Side-chain swaps in a minibinder against a bacterial DUF1810 protein

The starting design is a 74-residue minibinder that rests two helices against its target, a bacterial protein containing a DUF1810 domain.

Target sequence: MTSAPPSHRDPHDLDRFVLAQESVFDRALTELRAGHKETHWMWFIFPQCAGLGFTPMNVRFSIKSRAEAAAYLAHPTLGRRLREAATASMSVASHSAHDIFADDARKLHSSATLFDAIEPASVFDRLLAHFFDGVRDAATVKWLAASTDEKSNGRS

Starting design: SPRPGETPEERRERRRAYLRSQFKFYKEIDKIFYRAGKLDLAEYRAAVALLRAMHKSEGYDPAEDGDDDDDDLQ

Predicted starting complex, target first:
């Protein structure tokens, strides 16, 4: 049993993202603006919901709840960085998601679908329109529906 | 993902290099978390062991290249 519980100021341990991004965020923006992802930053720059994969990085950097996703967007550093990265991903308008992200385009789709559900009609909606014809990621939509149903039932 | 003009051997080497680079990067993240106190030593070693097992199952064994060295945890 740990002797120090998570702080009430960071109940979701969002600091894990700040730490992971500290040395790589500027490189991620540079690569996105050039239209080609070349290094390994996907898990912490475009996080997706839990349950879409089972690697150690997926487990550590997955978003565990709607409340965590909302807190991420409200975070003064992480929210800004995510919106900047989303904007940067569209910098080379002629490149498809696969041109930029290769196999990680699927994570982009999942991440944008998650955060669009939390903050509609924002850069995430524009990203989905730009790269995915406005189609939301089915697995993420299912996760969002299941989380809402469980929390509604459990709150009463 | 194949590239035009790439031989099967060149594709295998490119994938291996990608997996090696990914393992090293993800292990560095585990080291950062250990140094920051988010993982104790046992948790760090378990995280790296799982990372090694996953990469080995995808065709890259980090032990073969000495990439499992923890000499720089300080």
């Amino acid at each position: 049993m740990t002797s120090a519980p998570p702080s009430h100021r960071d109940p979701h341990d969002l600091d894990r993202f700040v730490l992971a991004q500290e040395s790589v965020f500027d490189r991620a923006l540079t690569e996105l603006r050039a239209g080609h992802k070349e290094t390994h930053w996907m898990w912490f720059i475009f996080p997706q919901c839990a349950g879409l994969g089972f690697t150690p990085m997926n487990v550590r950097f997955s978003i565990k709840s709607r409340a965590e996703a909302a807190a991420y967007l409200a975070h003064p550093t992480l929210g800004r960085r995510l919106r900047e990265a989303a904007t940067a991903s569209m910098s080379v308008a002629s490149h498809s998601a696969h041109d930029i992200f290769a196999d990680d385009a699927r994570k982009l789709h999942s991440s944008a679908t998650l955060f669009d559900a939390i903050e509609p009609a924002s850069v995430f909606d524009r990203l989905l329109a730009h790269f995915f014809d406005g189609v939301r990621d089915a697995a993420t939509v299912k996760w969002l529906a299941a989380s809402t149903d469980e929390k509604s039932n459990g709150r009463s | 993902s194949p590239r035009p003009g790439e031989t099967p051997e060149e594709r295998r080497e490119r994938r291996r290099a990608y997996l090696r680079s990914q393992f090293k990067f993800y292990k560095e993240i585990d080291k950062i978390f250990y140094r920051a106190g988010k993982l104790d030593l046992a948790e760090y070693r378990a995280a790296v062991a799982l990372l090694r097992a996953m990469h080995k199952s995808e065709g890259y064994d980090p032990a073969e290249d000495g990439d499992d060295d923890d000499d720089d945890l300080q």

Binder helix 1 makes most of the contacts. Its Y18, S21, Q22 and F25 gather around target H40, with S21 and Q22 forming hydrogen bonds. Binder Y26 hydrogen-bonds to target W43 and leans on M57, while binder I29 sits among target A20, F44, M57 and F61. Further along, binder D30 forms a salt bridge with target R60, and binder F33 lies against target R16, R60 and F61. In the following loop, binder K38 pairs with target D13 and D15. Helix 2 adds L50 and M54, beside target T55 and P56.

Each variant is compared with the working design, the best one so far. All structures and changes in binding are computed, and none has been checked by measurement.

1. F33Y in helix 1 and L51I in helix 2 together give a large predicted loss. Beforehand, binder F33 lies against target R16, R60 and F61, and binder L51 only grazes target P56. One swap adds a hydroxyl to the ring and the other moves a branch closer to the backbone. The variant cannot be placed reliably on the target, so its contacts offer no explanation.

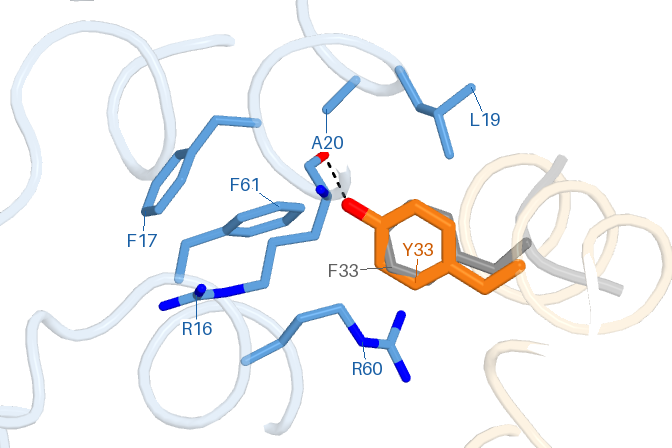
F33Y near target R16, R60 and F61, with the old side chain in gray, the new one in orange and target residues in blue. Only one of the repeated predictions is pictured each time, with dashes for its possible hydrogen bonds; the text counts only contacts that most of the models share.

2. With S21A and D30S, both in helix 1, predicted affinity falls sharply. Alanine lacks the hydroxyl that bonds to target H40, and serine lacks the charge that pairs with target R60. Removing two polar anchors is a plausible cause, but the modelled placement is uncertain and neither swap can be singled out.

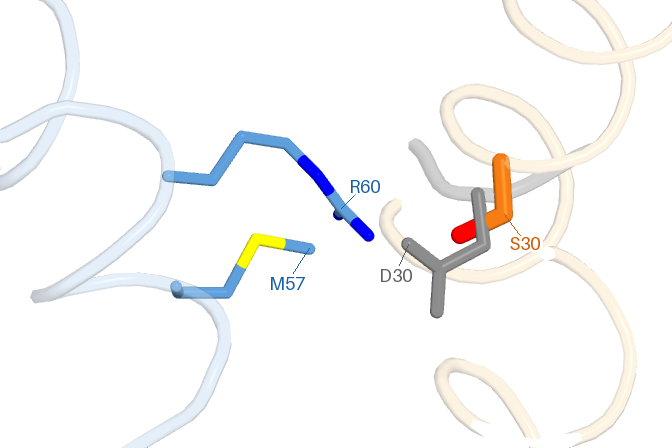
D30S with target M57 and R60.

3. Y26A, in helix 1, brings a predicted gain. The tyrosine hydrogen-bonds to target W43 and touches both W43 and M57, whereas alanine keeps only the M57 contact. Binder Q22 now reaches W43. The large ring may have been crowding this spot, at a cost its hydrogen bond does not repay. Y26A enters the working design.

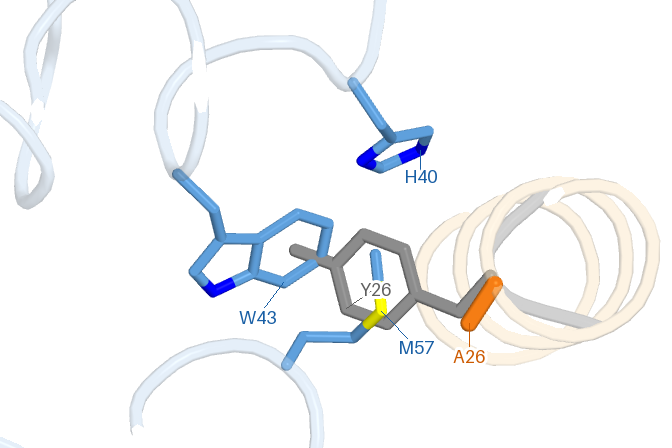
Y26A among target H40, W43 and M57.

4. The helix 2 swap L50P is inferior by the score. Proline still meets target P56, as leucine does, but binder K38 no longer rests against target D15. Proline has no backbone NH to donate within a helix, so the loss may reflect a disturbed helix 2. L50 stays.

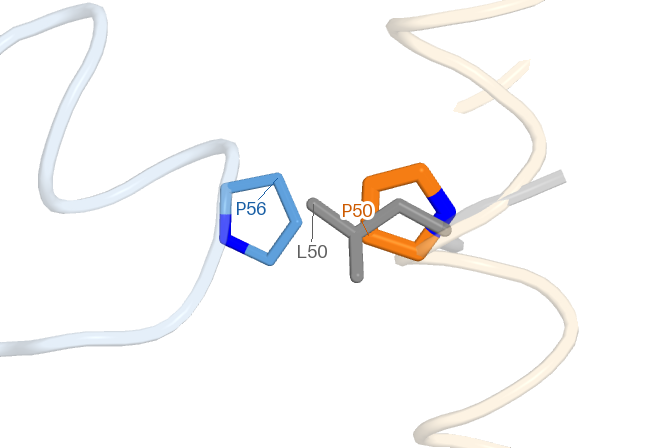
L50P beside target P56.

5. Combining S21K and D30S in helix 1 lowers predicted affinity by a wide margin. Lysine merely brushes target H40, where serine makes a hydrogen bond. At binder position 30, the salt bridge to target R60 becomes a neutral hydrogen bond. Binder L51 gains contact with target P56, apparently too little to compensate. As in variant 2, both polar anchors change together, so their separate importance is unknown.

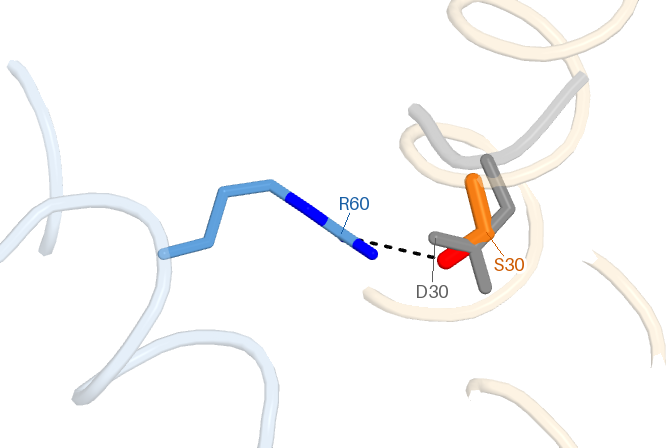
D30S beside target R60.

6. D30N with F33Y, both in helix 1, is far inferior by the score. Asparagine hydrogen-bonds to target R60 but cannot pair with its charge. The tyrosine bonds to the backbone of target R16 and touches R16, L19 and R60, without the F61 contact that phenylalanine makes. Binder K38 also stops resting against target D15. A salt bridge and an aromatic contact seem to be worth more here than the hydrogen bonds replacing them, though either swap could carry the loss.

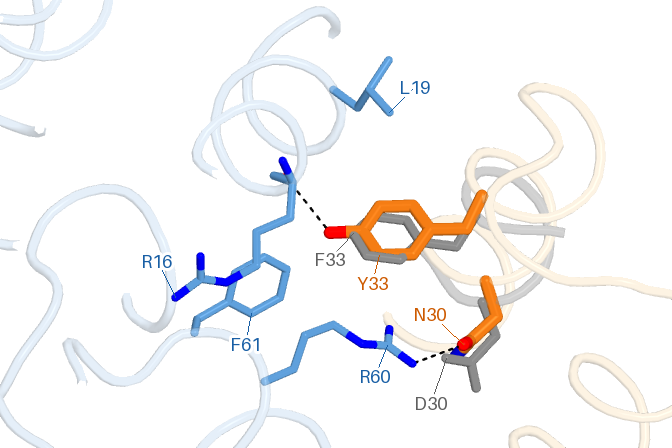
F33Y and D30N with target R16, L19, R60 and F61.

7. F25Y and I32F enlarge two helix 1 side chains, and predicted affinity falls steeply. In the working design, binder F25 leans on target H40 and binder I32 hardly reaches target L19. The added bulk may not fit, but without a dependable model of this complex, that remains a guess.

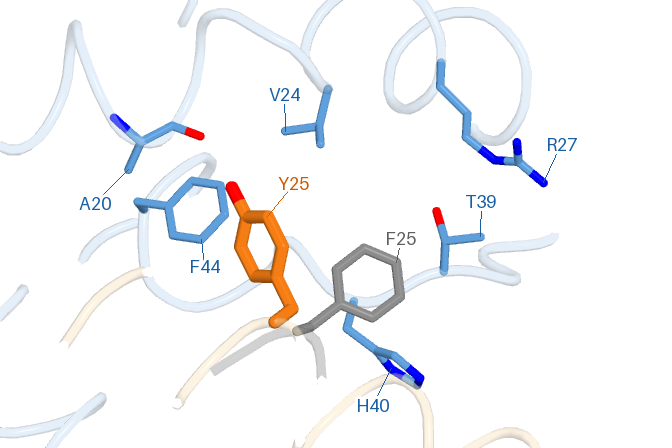
F25Y near target V24, H40 and F44.

8. I32E in helix 1 plus L50F in helix 2 produces a large predicted loss. The first puts a charge where isoleucine skims the nonpolar target L19, and the second puts a rigid ring where leucine meets target P56. Either could be unwelcome. The prediction settles on no trustworthy arrangement, leaving the cause open.

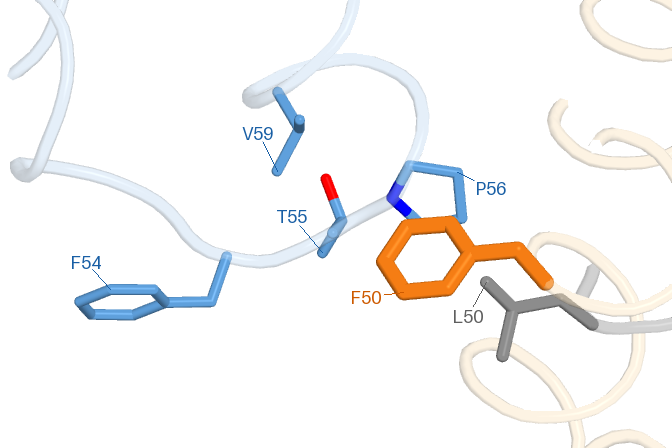
L50F near target T55, P56 and V59.

9. With F25A and D30E in helix 1, predicted affinity rises. Alanine keeps the contact with target H40 and adds one with W43. Glutamate, a methylene longer than aspartate, preserves the salt bridge to target R60 while also lying against M57. Binder I32 now meets target L19, and binder L51 meets target P56. Less bulk at 25 and more reach at 30 may let the helix settle more snugly, but the credit belongs to the pair. Both swaps are carried forward.

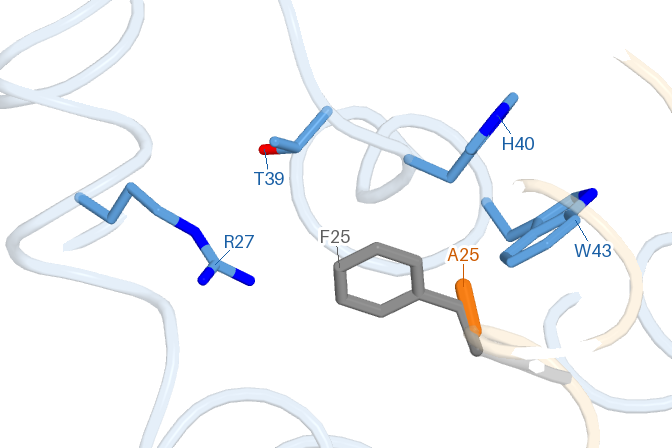
F25A near target H40 and W43.

10. A36V, in helix 1, leaves predicted affinity about the same. Valine touches target L19 just as alanine does, while binder I32 loses its contact with that leucine. One nonpolar contact may simply grow at the other's expense. The working design keeps A36.

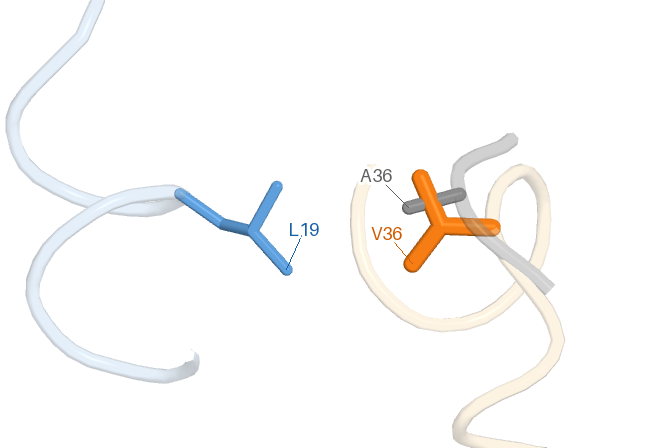
A36V beside target L19.

11. Q22E in helix 1 and M54Q in helix 2 make a variant that is superior by the score. Glutamate retains the backbone hydrogen bond to target H40 and the contacts with H40 and W43. Glutamine lies against target T55 and P56, as methionine does. The only addition is binder L51 reaching target M57, so the contacts explain little of the gain. Both swaps join the working design, with their separate contributions unknown.

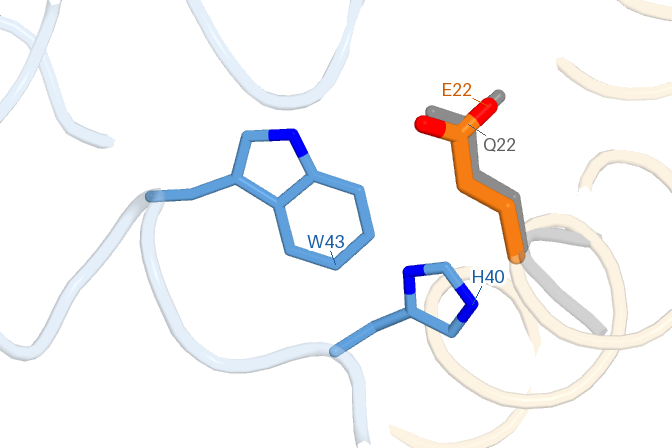
Q22E with target H40 and W43.

12. Y18F, in helix 1, makes no real difference to predicted affinity. Either ring rests against target H40, which suggests that the tyrosine hydroxyl contributes little. Y18 is retained.

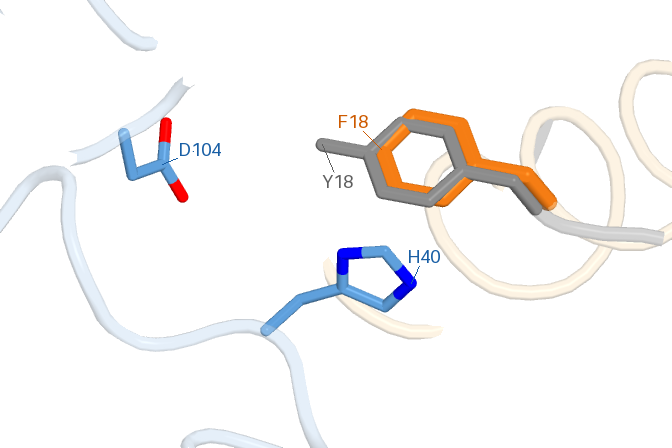
Y18F with target H40 and D104.

13. The helix 1 swap I29W gives a predicted loss. Tryptophan keeps isoleucine's contacts with target A20, F44 and M57 but misses F61, and the binder shifts on the target. Binder R15 gains a salt bridge to target D103, binder Y18 a hydrogen bond to target D104, and binder S21 closer contact with target H40. Meanwhile, binder A26 and E30 leave target M57, and binder I32 leaves target L19. The indole seems too large for this hydrophobic patch, and the new polar contacts do not make up for it. I29 stays.

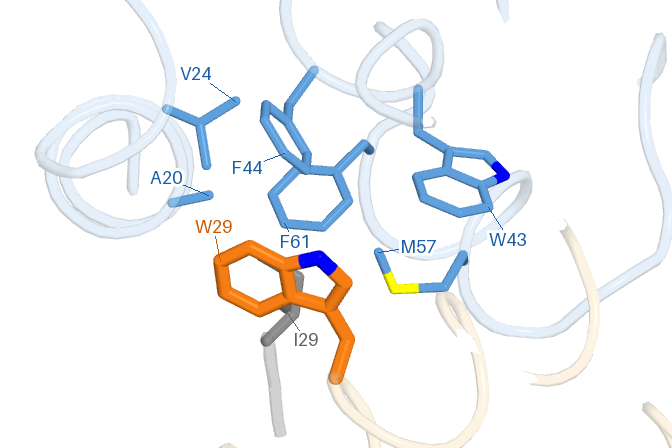
I29W among target A20, F44, M57 and F61.

14. I29Y in helix 1, paired with K38Y in the following loop, makes predicted affinity fall a long way. Binder Y29 touches target W43, F44 and M57, giving up A20 and F61. Binder Y38 hydrogen-bonds to target D13 and the R16 backbone, but lysine's salt bridges to target D13 and D15 are gone. A few contacts appear elsewhere, while binder E30 and L51 lose target M57 and binder Q54 loses target P56. Both a poor fit at 29 and the missing charge at 38 could contribute.

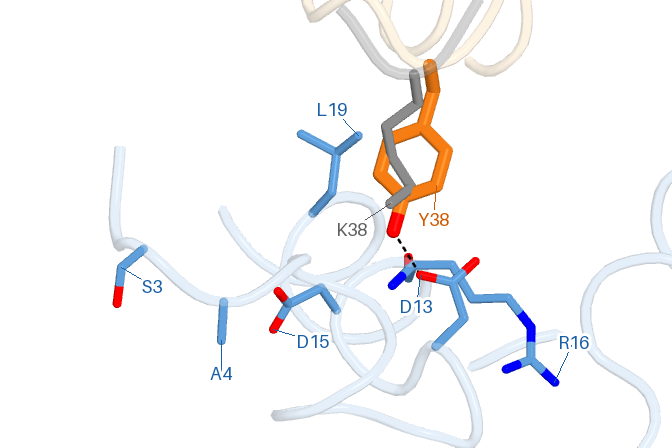
K38Y near target D13, D15, R16 and L19.

15. Predicted affinity falls with A26D, in helix 1. Aspartate still touches target M57, but binder E22 loses target W43, binder F33 loses target L19, and binder L51 loses M57. A carboxylate is probably costly against methionine's nonpolar side chain. Taken with variant 3, this suggests that position 26 prefers something both small and uncharged, so A26 remains.

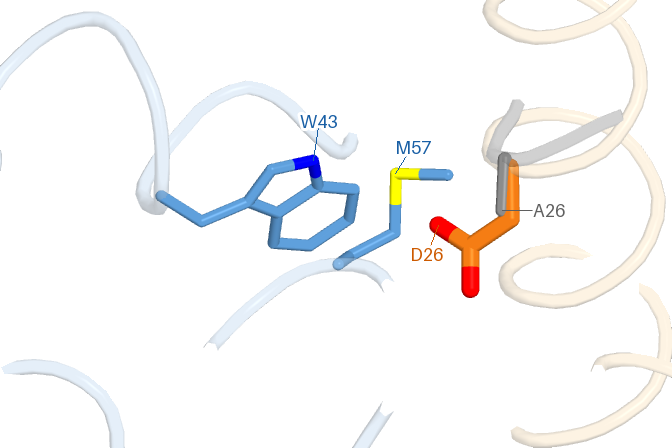
A26D with target W43 and M57.

16. S1T at the binder's N-terminus and L51F in helix 2 add up to a predicted loss. Serine hydrogen-bonds to target D103 in the working design, whereas threonine holds no lasting contact. Phenylalanine meets target P56 and M57 as leucine does, but binder E30 loses touch with M57. The missing hydrogen bond or crowding by the ring could be responsible, and neither swap is kept.

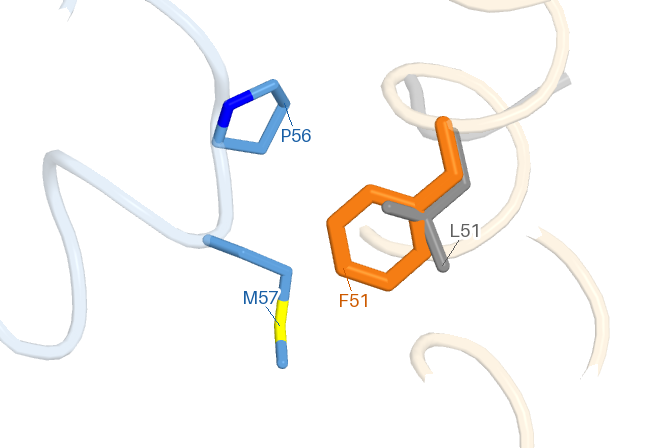
L51F beside target P56 and M57.

17. Y18W, in helix 1, is about level by the score. Tryptophan rests against target H40, just as tyrosine and phenylalanine do. The position appears to have room for different aromatic rings without favoring any of them, and Y18 stays.

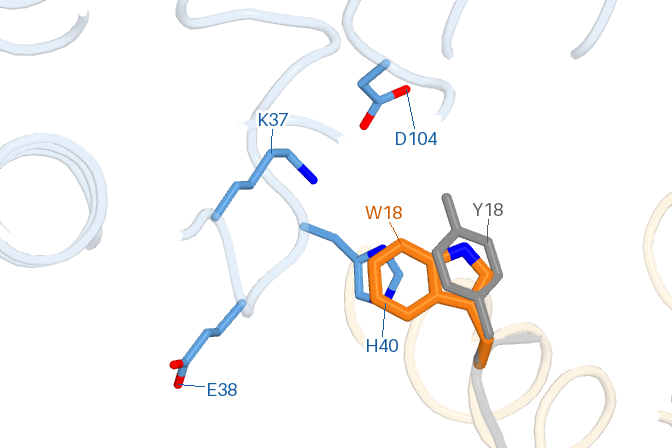
Y18W near target E38, H40 and D104.

The best design overall is variant 11, which carries Q22E, F25A, Y26A, D30E and M54Q. It is far superior to the starting design by the score, and its interface is modelled with confidence.

Final design: SPRPGETPEERRERRRAYLRSEFKAAKEIEKIFYRAGKLDLAEYRAAVALLRAQHKSEGYDPAEDGDDDDDDLQ

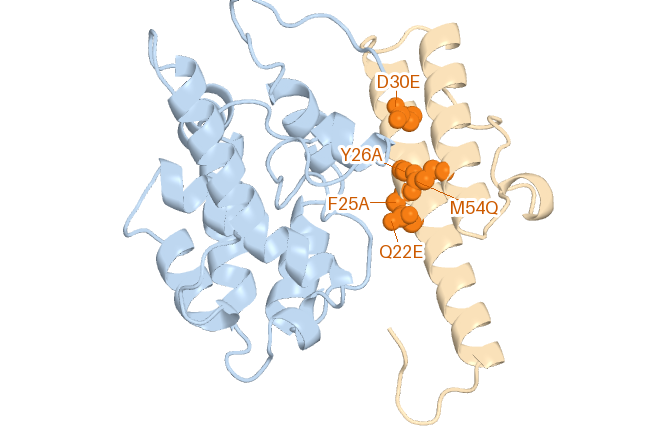
The whole final complex, with the target in pale blue, the binder in pale orange and the side chains that differ from the start as orange spheres.

For this target, the predictions favor a close-fitting helix 1 with a nonpolar center and charged partners nearby. Binder position 29 suits a compact aliphatic side chain, isoleucine, against target A20, F44, M57 and F61. Position 26 does best with alanine beside target M57. Alanine also works at 25, by target H40 and W43, although it arrives only together with D30E. F33 covers target R16, L19, R60 and F61, with I32 and A36 alongside on L19.

Around that center, the favored design has an acid at 30 for target R60 and a lysine at 38 for target D13 and D15. Binder S21 and E22 hydrogen-bond to target H40, and binder S1 to target D103. On helix 2, L51 meets target P56 and M57, and Q54 meets target T55 and P56. Position 18 accepts any of the three aromatic rings tried, and 36 accepts alanine or valine.

The clearest things to avoid, by prediction, are tyrosine or aspartate at 26, tryptophan at 29 and proline at 50. Every variant that removes the charge at 30 or 38, replaces S21 or puts tyrosine at 33 also shows a large predicted loss, but each contains a second swap, so those warnings are less certain.